# Reading a Nanobody's Grip on a DUF721 Protein

## The target and its site

What is the target? It is a DUF721 domain-containing protein from Bacteroidales, and the sequence shown may be one domain of it.

Target sequence: MSRIERKQAISIGDALKEMFKRSKASATHNTRRIFMAWDEASGAREFTIKKYFRAGVLYITVKSSVLATQLNMQKTWLLEKINTILSDDPLFIKDDANVGFVNELRIK

The binder is a nanobody, a single antibody domain that reaches its target mainly through loops called CDRs.

Starting nanobody: QVQLVESGGGLVQAGGSLRLSCAASGRTFSNYVMGWFRQAPGKEREIVGAIRWSSGSTYYADSVRGRVTISRDYAQNTVYLQMNSLKPEDTAVYYCAAEDERRARYTFLAAFFDYWGQGTQVTVSS

Predicted structure:
Amino acid sequence: MSRIERKQAISIGDALKEMFKRSKASATHNTRRIFMAWDEASGAREFTIKKYFRAGVLYITVKSSVLATQLNMQKTWLLEKINTILSDDPLFIKDDANVGFVNELRIK
Amino acid sequence: QVQLVESGGGLVQAGGSLRLSCAASGRTFSNYVMGWFRQAPGKEREIVGAIRWSSGSTYYADSVRGRVTISRDYAQNTVYLQMNSLKPEDTAVYYCAAEDERRARYTFLAAFFDYWGQGTQVTVSS
């Protein structure tokens, strides 16, 4: 009850992770963290129309083919940055069975 | 205000090397990400590589991986692009560009860069 702020046993971040793992909401939560990591890594939030994640693949649709071309030229770098952001994200549930790190990036 | 002037372009045979320079003037060079872009006729402008002036951290596009090096010289306020093992596909106008590193992103879209040089032609003959 009142001990949630005590460190070493349970932090707010740790308590949220445990709740999500038990509730099976962790996949939806992790997908949101992945979409936020795209926005941060790419800097292209304003140009992104649609984001979709399934089976380790992040699908991105952007406003123009010029933007898609430029982003695709940097795909390897982008994927590495996204997963670094997720690795450093205290709210990302790294051991989730269904939604984990991004294995592949597809941009159109 | 930042002014960028590229130099060092020219004609070179395939397999050769070329070093481009970007002389930067204005205030606060240490607060910029410096990028090298190129544009071949009929193609979109593409990132070649970038360097964060403050840390020296670099990025290189996959198309030039292992063949280019970007470096900086504080005393001359200059950024260099060393290109080795040049190919006919490297023929393009090369541009130096700059953006404020406090607004910089992890990607390097041409639309993000505020300042551009006039460009220098690199032609690689077979």

Both chains are numbered sequentially from their first residue. The structures are modelled and the binding effects, however plausible, are only predicted; nothing here is measured.

Where does the nanobody sit? It lies on a mostly helical surface of the target. F47, L67, L71, W77 and L78 give that surface a greasy character, Q70 and Q74 add polar groups, and E40 and K81 bring opposite charges. G43 lies in a loop. The binder's CDR3 covers much of this site, while CDR2 and nearby framework residues reach V66, M73, Q74, T76 and W77.

## Along the CDR3 loop

Is any binding benefit expected from T107G? In the starting design, T107 sits in CDR3, where its side chain hydrogen-bonds to the backbone of the target's S42 and it also touches L78.

Yes, a predicted benefit, and the mutation is carried forward. G107 gives up those side-chain contacts but pairs backbone to backbone with the target's A41. Next door, the binder's Y106 gains a similar bond to A41 and a contact with W77. Perhaps glycine's small size lets the loop sit better here.

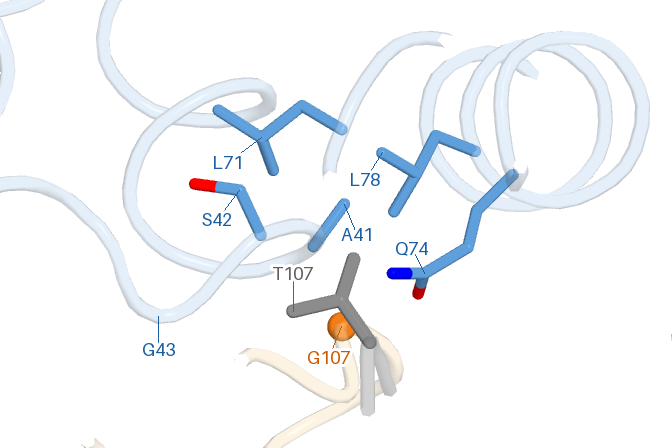
T107G in close-up, with the old side chain gray, the new one orange and the target's A41, S42, G43, L71, Q74 and L78 blue. The close-ups each come from a single predicted structure, whose polar contacts are dashed; the discussion ignores those that don't recur across predictions.

Would R103T hurt how this binder sticks to the target? R103 is near the start of CDR3 and makes only slight contact with the target's G43.

Yes, it's predicted to hurt, and badly, so R103 stays. The model finds no dependable placement for T103 on the target. Threonine is shorter and lacks arginine's positive charge, but so slight a contact doesn't explain so large a loss.

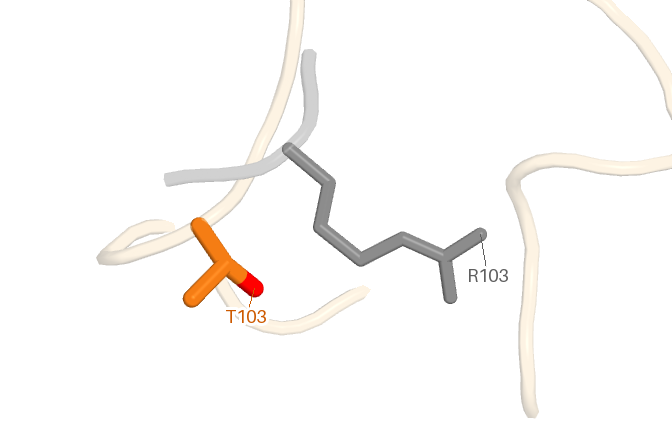
R103T, with the variant laid onto the earlier design's pose and no target residue close enough to be drawn.

Is the L109F variant expected to keep, gain or lose binding? L109, also in CDR3, nestles against the target's F47, L67, Q70 and L71.

It is likely to lose binding, by a large margin, and the mutation is dropped. No trustworthy contacts remain to describe for F109. Both side chains are greasy, so the likelier problem is size: the bulkier ring may not fit where leucine does.

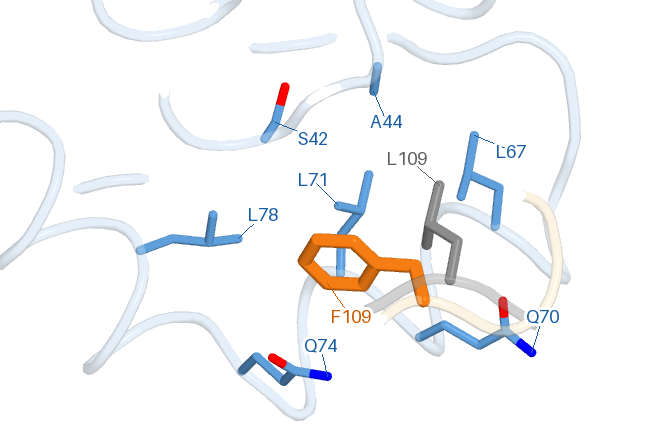
L109F in close-up, with the target's S42, A44, L67, Q70, L71, Q74 and L78.

## CDR2 and the far side of CDR3

Which direction does the predicted affinity move with S57E? S57 is in CDR2 and has no steady contact with the target.

Upward, and E57 joins the best design so far. The new side chain forms a salt bridge with the target's K81. Opposite charges attract, so an acidic residue plausibly suits this spot, where serine was idle.

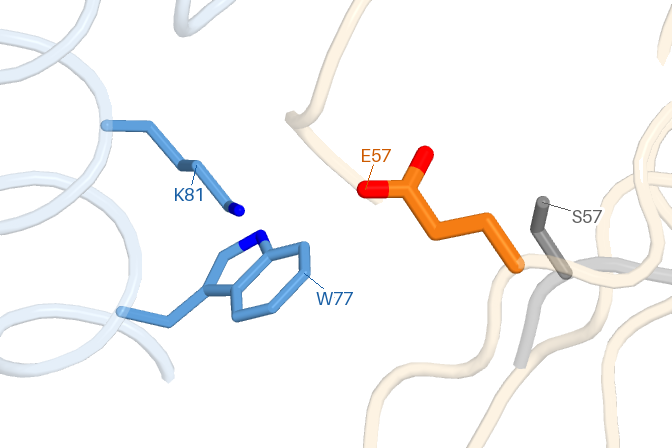
S57E in close-up, with the target's W77 and K81.

Is the F112D variant predicted to bind more tightly than the best design so far? F112, toward the end of CDR3, rests against the target's G43 and F47.

No, far less tightly, and F112 is kept. The variant has no reliable modelled position on the target. Aspartate is small and charged, a poor replacement for an aromatic ring beside the target's own F47.

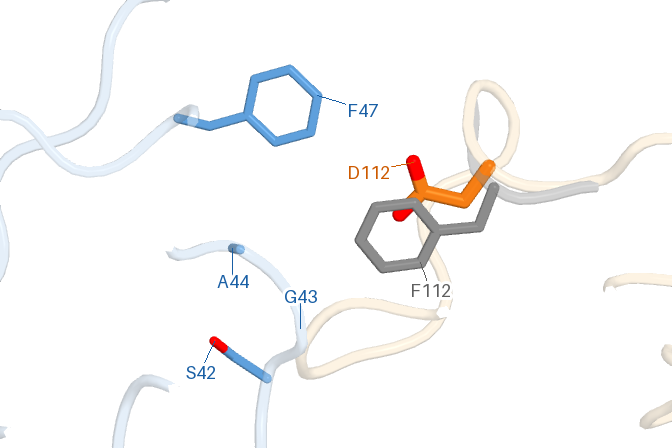
F112D, with the variant laid onto the earlier design's pose and the target's S42, G43, A44 and F47.

Could Y106H+F108V bring a binding benefit? Both residues are in CDR3. Y106 touches the target's A41, W77, K81 and I85 and has backbone hydrogen bonds to A41 and W77. F108 touches Q74 and W77, with a backbone hydrogen bond to Q74.

None is predicted; the pair is a serious liability and goes no further. The model can't place either new residue with any assurance. Both mutations shrink an aromatic side chain, which may weaken the hold around W77, but this variant can't show which one does the damage.

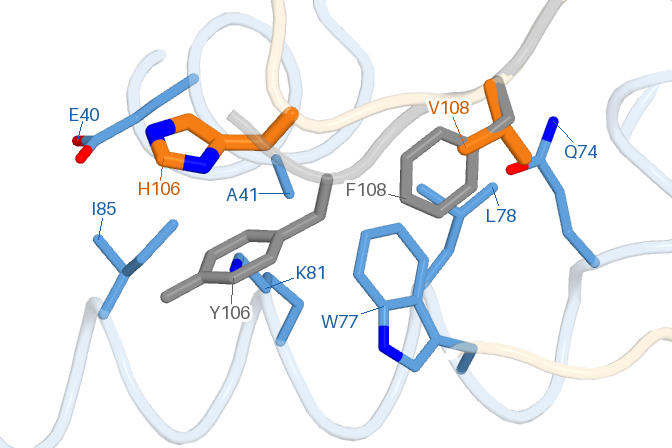
Y106H+F108V in close-up, with the target's E40, A41, Q74, W77, L78, K81 and I85.

## From CDR2 back to CDR3

Would T58W hurt how this binder sticks to the target? T58 is in CDR2 and comes only marginally near the target's W77.

No, likely no real effect, so the best design so far stands unchanged. W58 is just as marginal to W77, although the binder's framework residue E44 gains a contact with V66. A larger aromatic side chain probably adds little when it doesn't settle against the target.

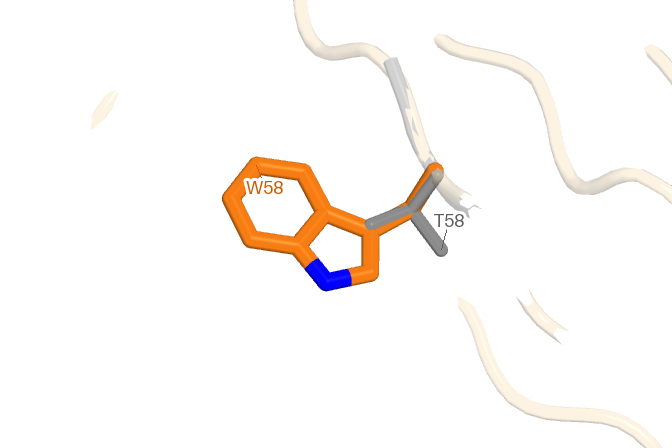
T58W in close-up, with no target residue close enough to be drawn.

How does R103M fare: is binding expected to hold, rise or fall? In the best design so far, R103 forms a salt bridge with the target's E46, and its side chain hydrogen-bonds to the backbone of G43.

It is likely to fall a long way, and arginine remains. M103 has no dependable placement. Methionine is long but uncharged, so it can't replace the salt bridge to E46, which may be part of the cost.

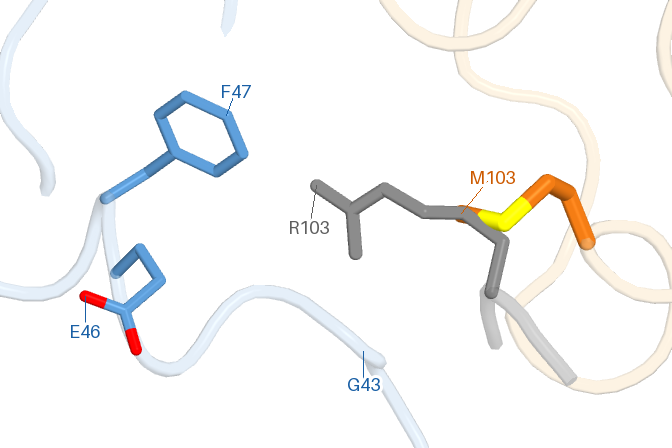
R103M in close-up, with the target's G43, E46 and F47.

Which way does L109N send the predicted affinity for the target? L109 is again the CDR3 leucine set against the target's F47, Q70 and L71.

Sharply downward, and the mutation is not kept. N109 can't be positioned convincingly. Asparagine is polar, so it probably makes a poor partner for F47 and L71, where a greasy side chain is at home.

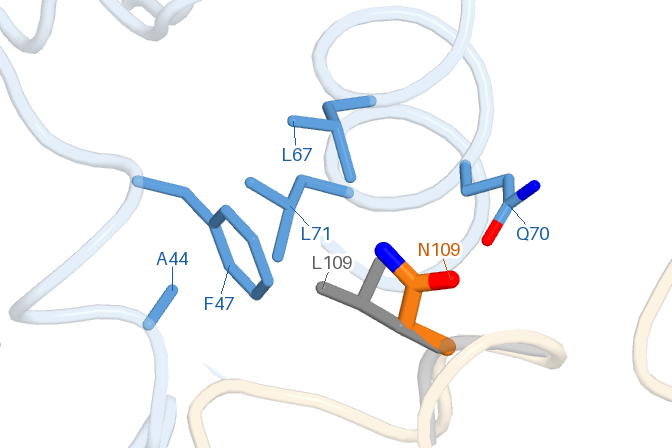
L109N, with the variant laid onto the earlier design's pose and the target's A44, F47, L67, Q70 and L71.

Does A104I+A110L give a variant expected to bind more tightly than the best design so far? Both alanines are in CDR3. A104 only grazes the target's S42 and G43, while A110 has a backbone hydrogen bond to Q70.

No, much less tightly, so both alanines stay. Neither I104 nor L110 gets a believable position. Each mutation adds bulk, and crowding is a reasonable suspicion, but nothing here separates one from the other.

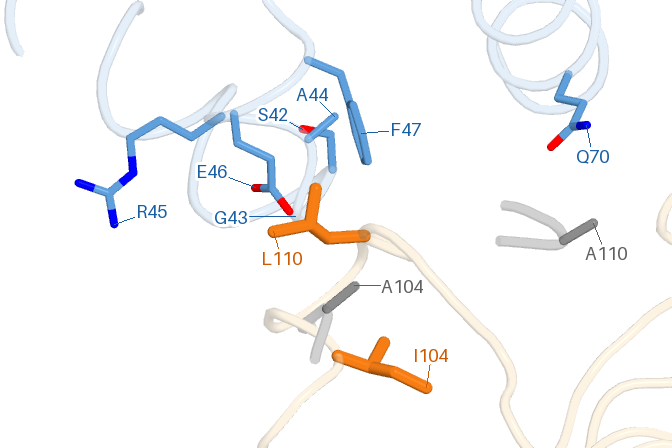
A104I+A110L, with the variant laid onto the earlier design's pose and the target's S42, G43, A44, R45, E46, F47 and Q70.

## Position 59 and its CDR3 neighbors

Is there any predicted benefit from Y59H? Y59 is in CDR2, with its aromatic ring against the target's W77.

None; it's a plain liability, though not a collapse, and Y59 stays. H59 still touches W77, and the binder's D62 gains contacts with M73 and T76. Meanwhile R105 loses its salt bridge with E40, and F108 loses its contact with W77. Histidine's smaller, more polar ring may be a weaker match for W77.

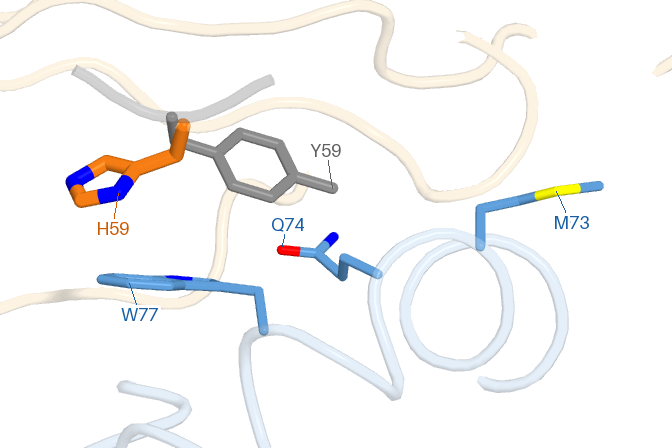
Y59H in close-up, with the target's M73, Q74 and W77.

Would F108H hurt how this binder sticks to the target? F108, in CDR3, lies against the target's Q74 and W77 and hydrogen-bonds to Q74 through its backbone.

Yes, it's predicted to hurt severely, and phenylalanine is retained. The model offers no firm placement for H108. The new side chain is still aromatic but more polar, which suggests that this position needs a greasy ring.

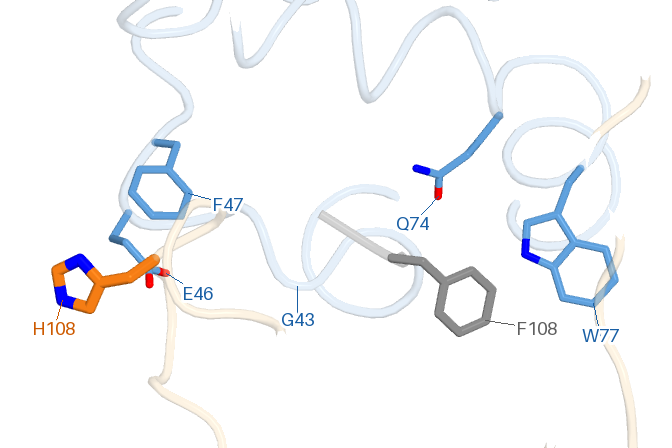
F108H, with the variant laid onto the earlier design's pose and the target's G43, E46, F47, Q74 and W77.

What should one expect of G107W: binding kept, gained or lost? G107 is the CDR3 glycine already carried forward, paired backbone to backbone with the target's A41.

Lost, in all likelihood, and by a wide margin, so glycine stays. W107 has no reliable position. Tryptophan is the largest side chain, and there may simply be no room for it.

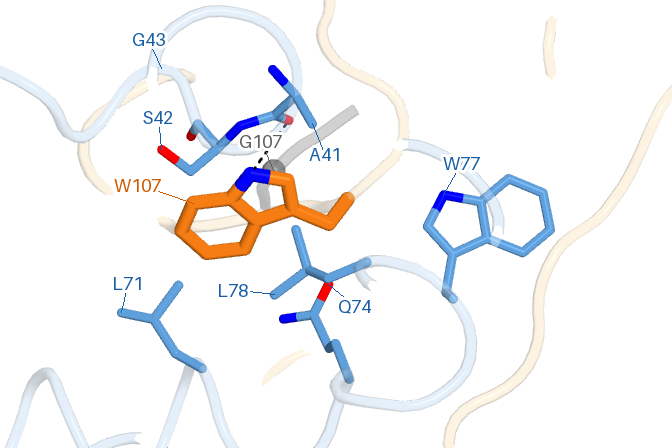
G107W in close-up, with the target's A41, S42, G43, L71, Q74, W77 and L78.

Which direction does the predicted affinity take with G107F? The glycine and its backbone bond to the target's A41 are the same as before.

Far downward, and this mutation is also left out. F107 can't be placed with any certainty. Phenylalanine is smaller than tryptophan but still much bigger than glycine, so bulk is again the likely trouble.

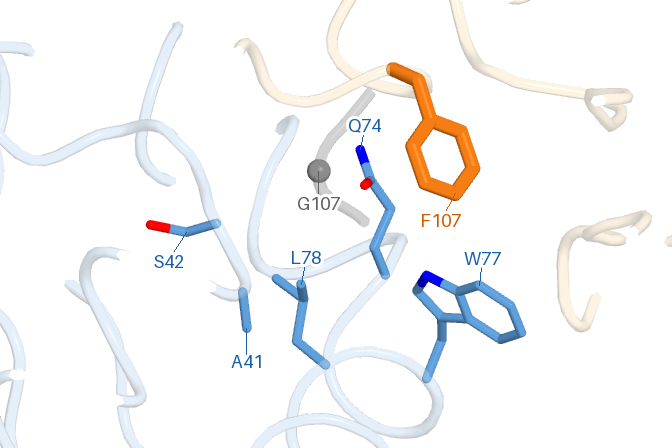
G107F, with the variant laid onto the earlier design's pose and the target's A41, S42, Q74, W77 and L78.

Is the Y59L variant predicted to hold the target more tightly than the best design so far? Y59 is the CDR2 tyrosine whose ring meets the target's W77.

No, far less tightly, and Y59 remains. L59 does touch Q74 and W77, but the whole binding pose shifts. R105 loses its contacts with E40, and Y106 loses its backbone bond to A41. Leucine is greasy but not aromatic, so a ring seems to matter beside W77.

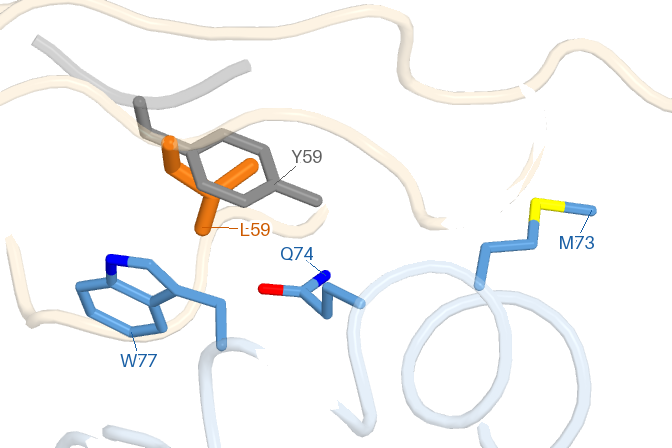
Y59L in close-up, with the target's M73, Q74 and W77.

## Across both loops

Is any binding benefit expected from Y59F+A110P? Y59, in CDR2, touches the target's W77; A110, in CDR3, hydrogen-bonds to Q70 through its backbone.

Yes, a predicted benefit, and both mutations are carried forward. F59 touches Q74 as well as W77, and P110 now rests against Q70 in place of the backbone bond. Nearby, E57 gains a contact with W77, while R105 loses its salt bridge with E40. F59 keeps the aromatic ring and drops a polar group, which may suit W77, but the gain can't be divided between the two mutations.

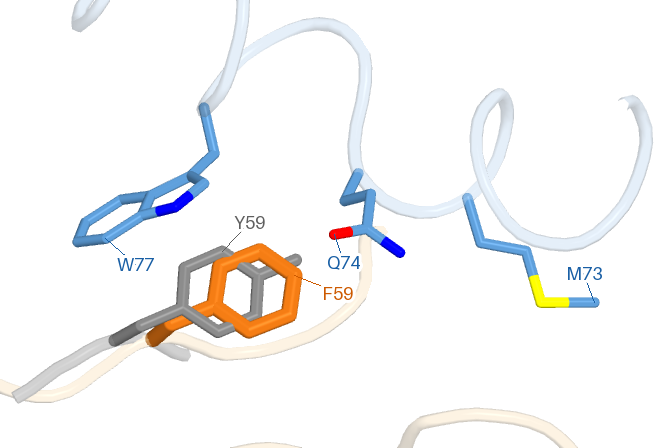
Y59F in close-up, from the variant that also carries A110P, with the target's M73, Q74 and W77.

Would S54R hurt how this binder sticks to the target? S54 is in CDR2 and has no steady contact with the target.

No, likely no real effect, and the mutation is not adopted. R54 finds no steady contact either. A longer, charged side chain probably changes little if it has no settled partner.

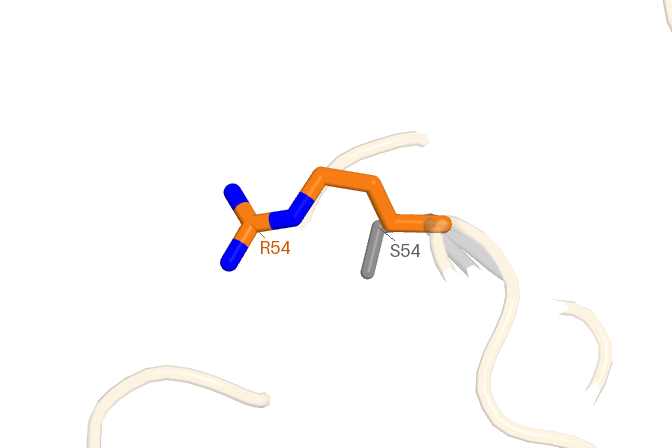
S54R in close-up, with no target residue close enough to be drawn.

## What this target wants from a binder

Which design finishes best? It is the one carrying T107G+S57E+Y59F+A110P, predicted to bind far better than the starting nanobody.

Final nanobody: QVQLVESGGGLVQAGGSLRLSCAASGRTFSNYVMGWFRQAPGKEREIVGAIRWSSGETFYADSVRGRVTISRDYAQNTVYLQMNSLKPEDTAVYYCAAEDERRARYGFLPAFFDYWGQGTQVTVSS

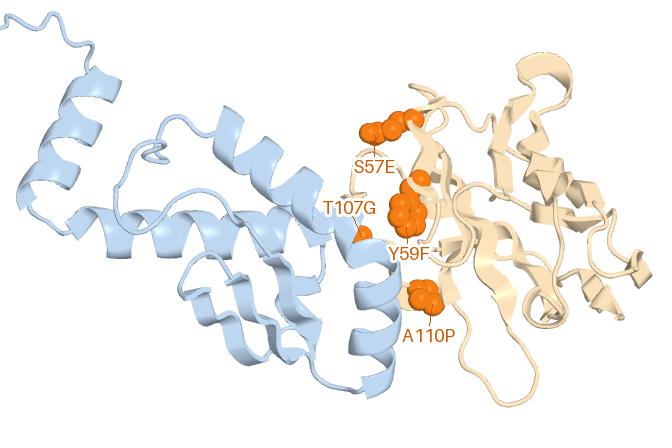
The whole final complex, with the target pale blue, the binder pale orange and the side chains that differ from the start shown as orange spheres.

Which positions carry the interface? In CDR3, the predictions favor leucine at 109, against F47, L67, Q70 and L71; both a bulkier ring and a polar side chain lose heavily there. They favor phenylalanine at 108, near W77, over histidine. At 112, beside G43 and F47, phenylalanine is far better than aspartate, the only alternative tried. Y106 makes many contacts, but its replacement was tried only together with a change at 108, so its own importance is unproven.

Where does small size matter? At 107, glycine is favored over threonine, and large aromatic residues are strongly disfavored. Position 110 is less clear: proline appears in a winning pair and leucine in a losing one, so neither result belongs to it alone.

Where does charge help? Glutamate at 57 is favored opposite K81. Arginine at 103 is worth keeping, since both uncharged replacements lose heavily, although its modelled contacts vary and don't fully explain why.

What does CDR2 need beside W77? An aromatic residue at 59: tyrosine outperforms histidine and leucine, and phenylalanine does well alongside A110P. Positions 54 and 58 seem tolerant, but the larger side chains tried there bring no predicted gain.

What should be avoided, then? The predictions advise against bulk at 107, polar or charged side chains in the greasy contacts at 108, 109 and 112, and the loss of arginine at 103. They favor adding a side chain where it finds a definite partner, as E57 does with K81.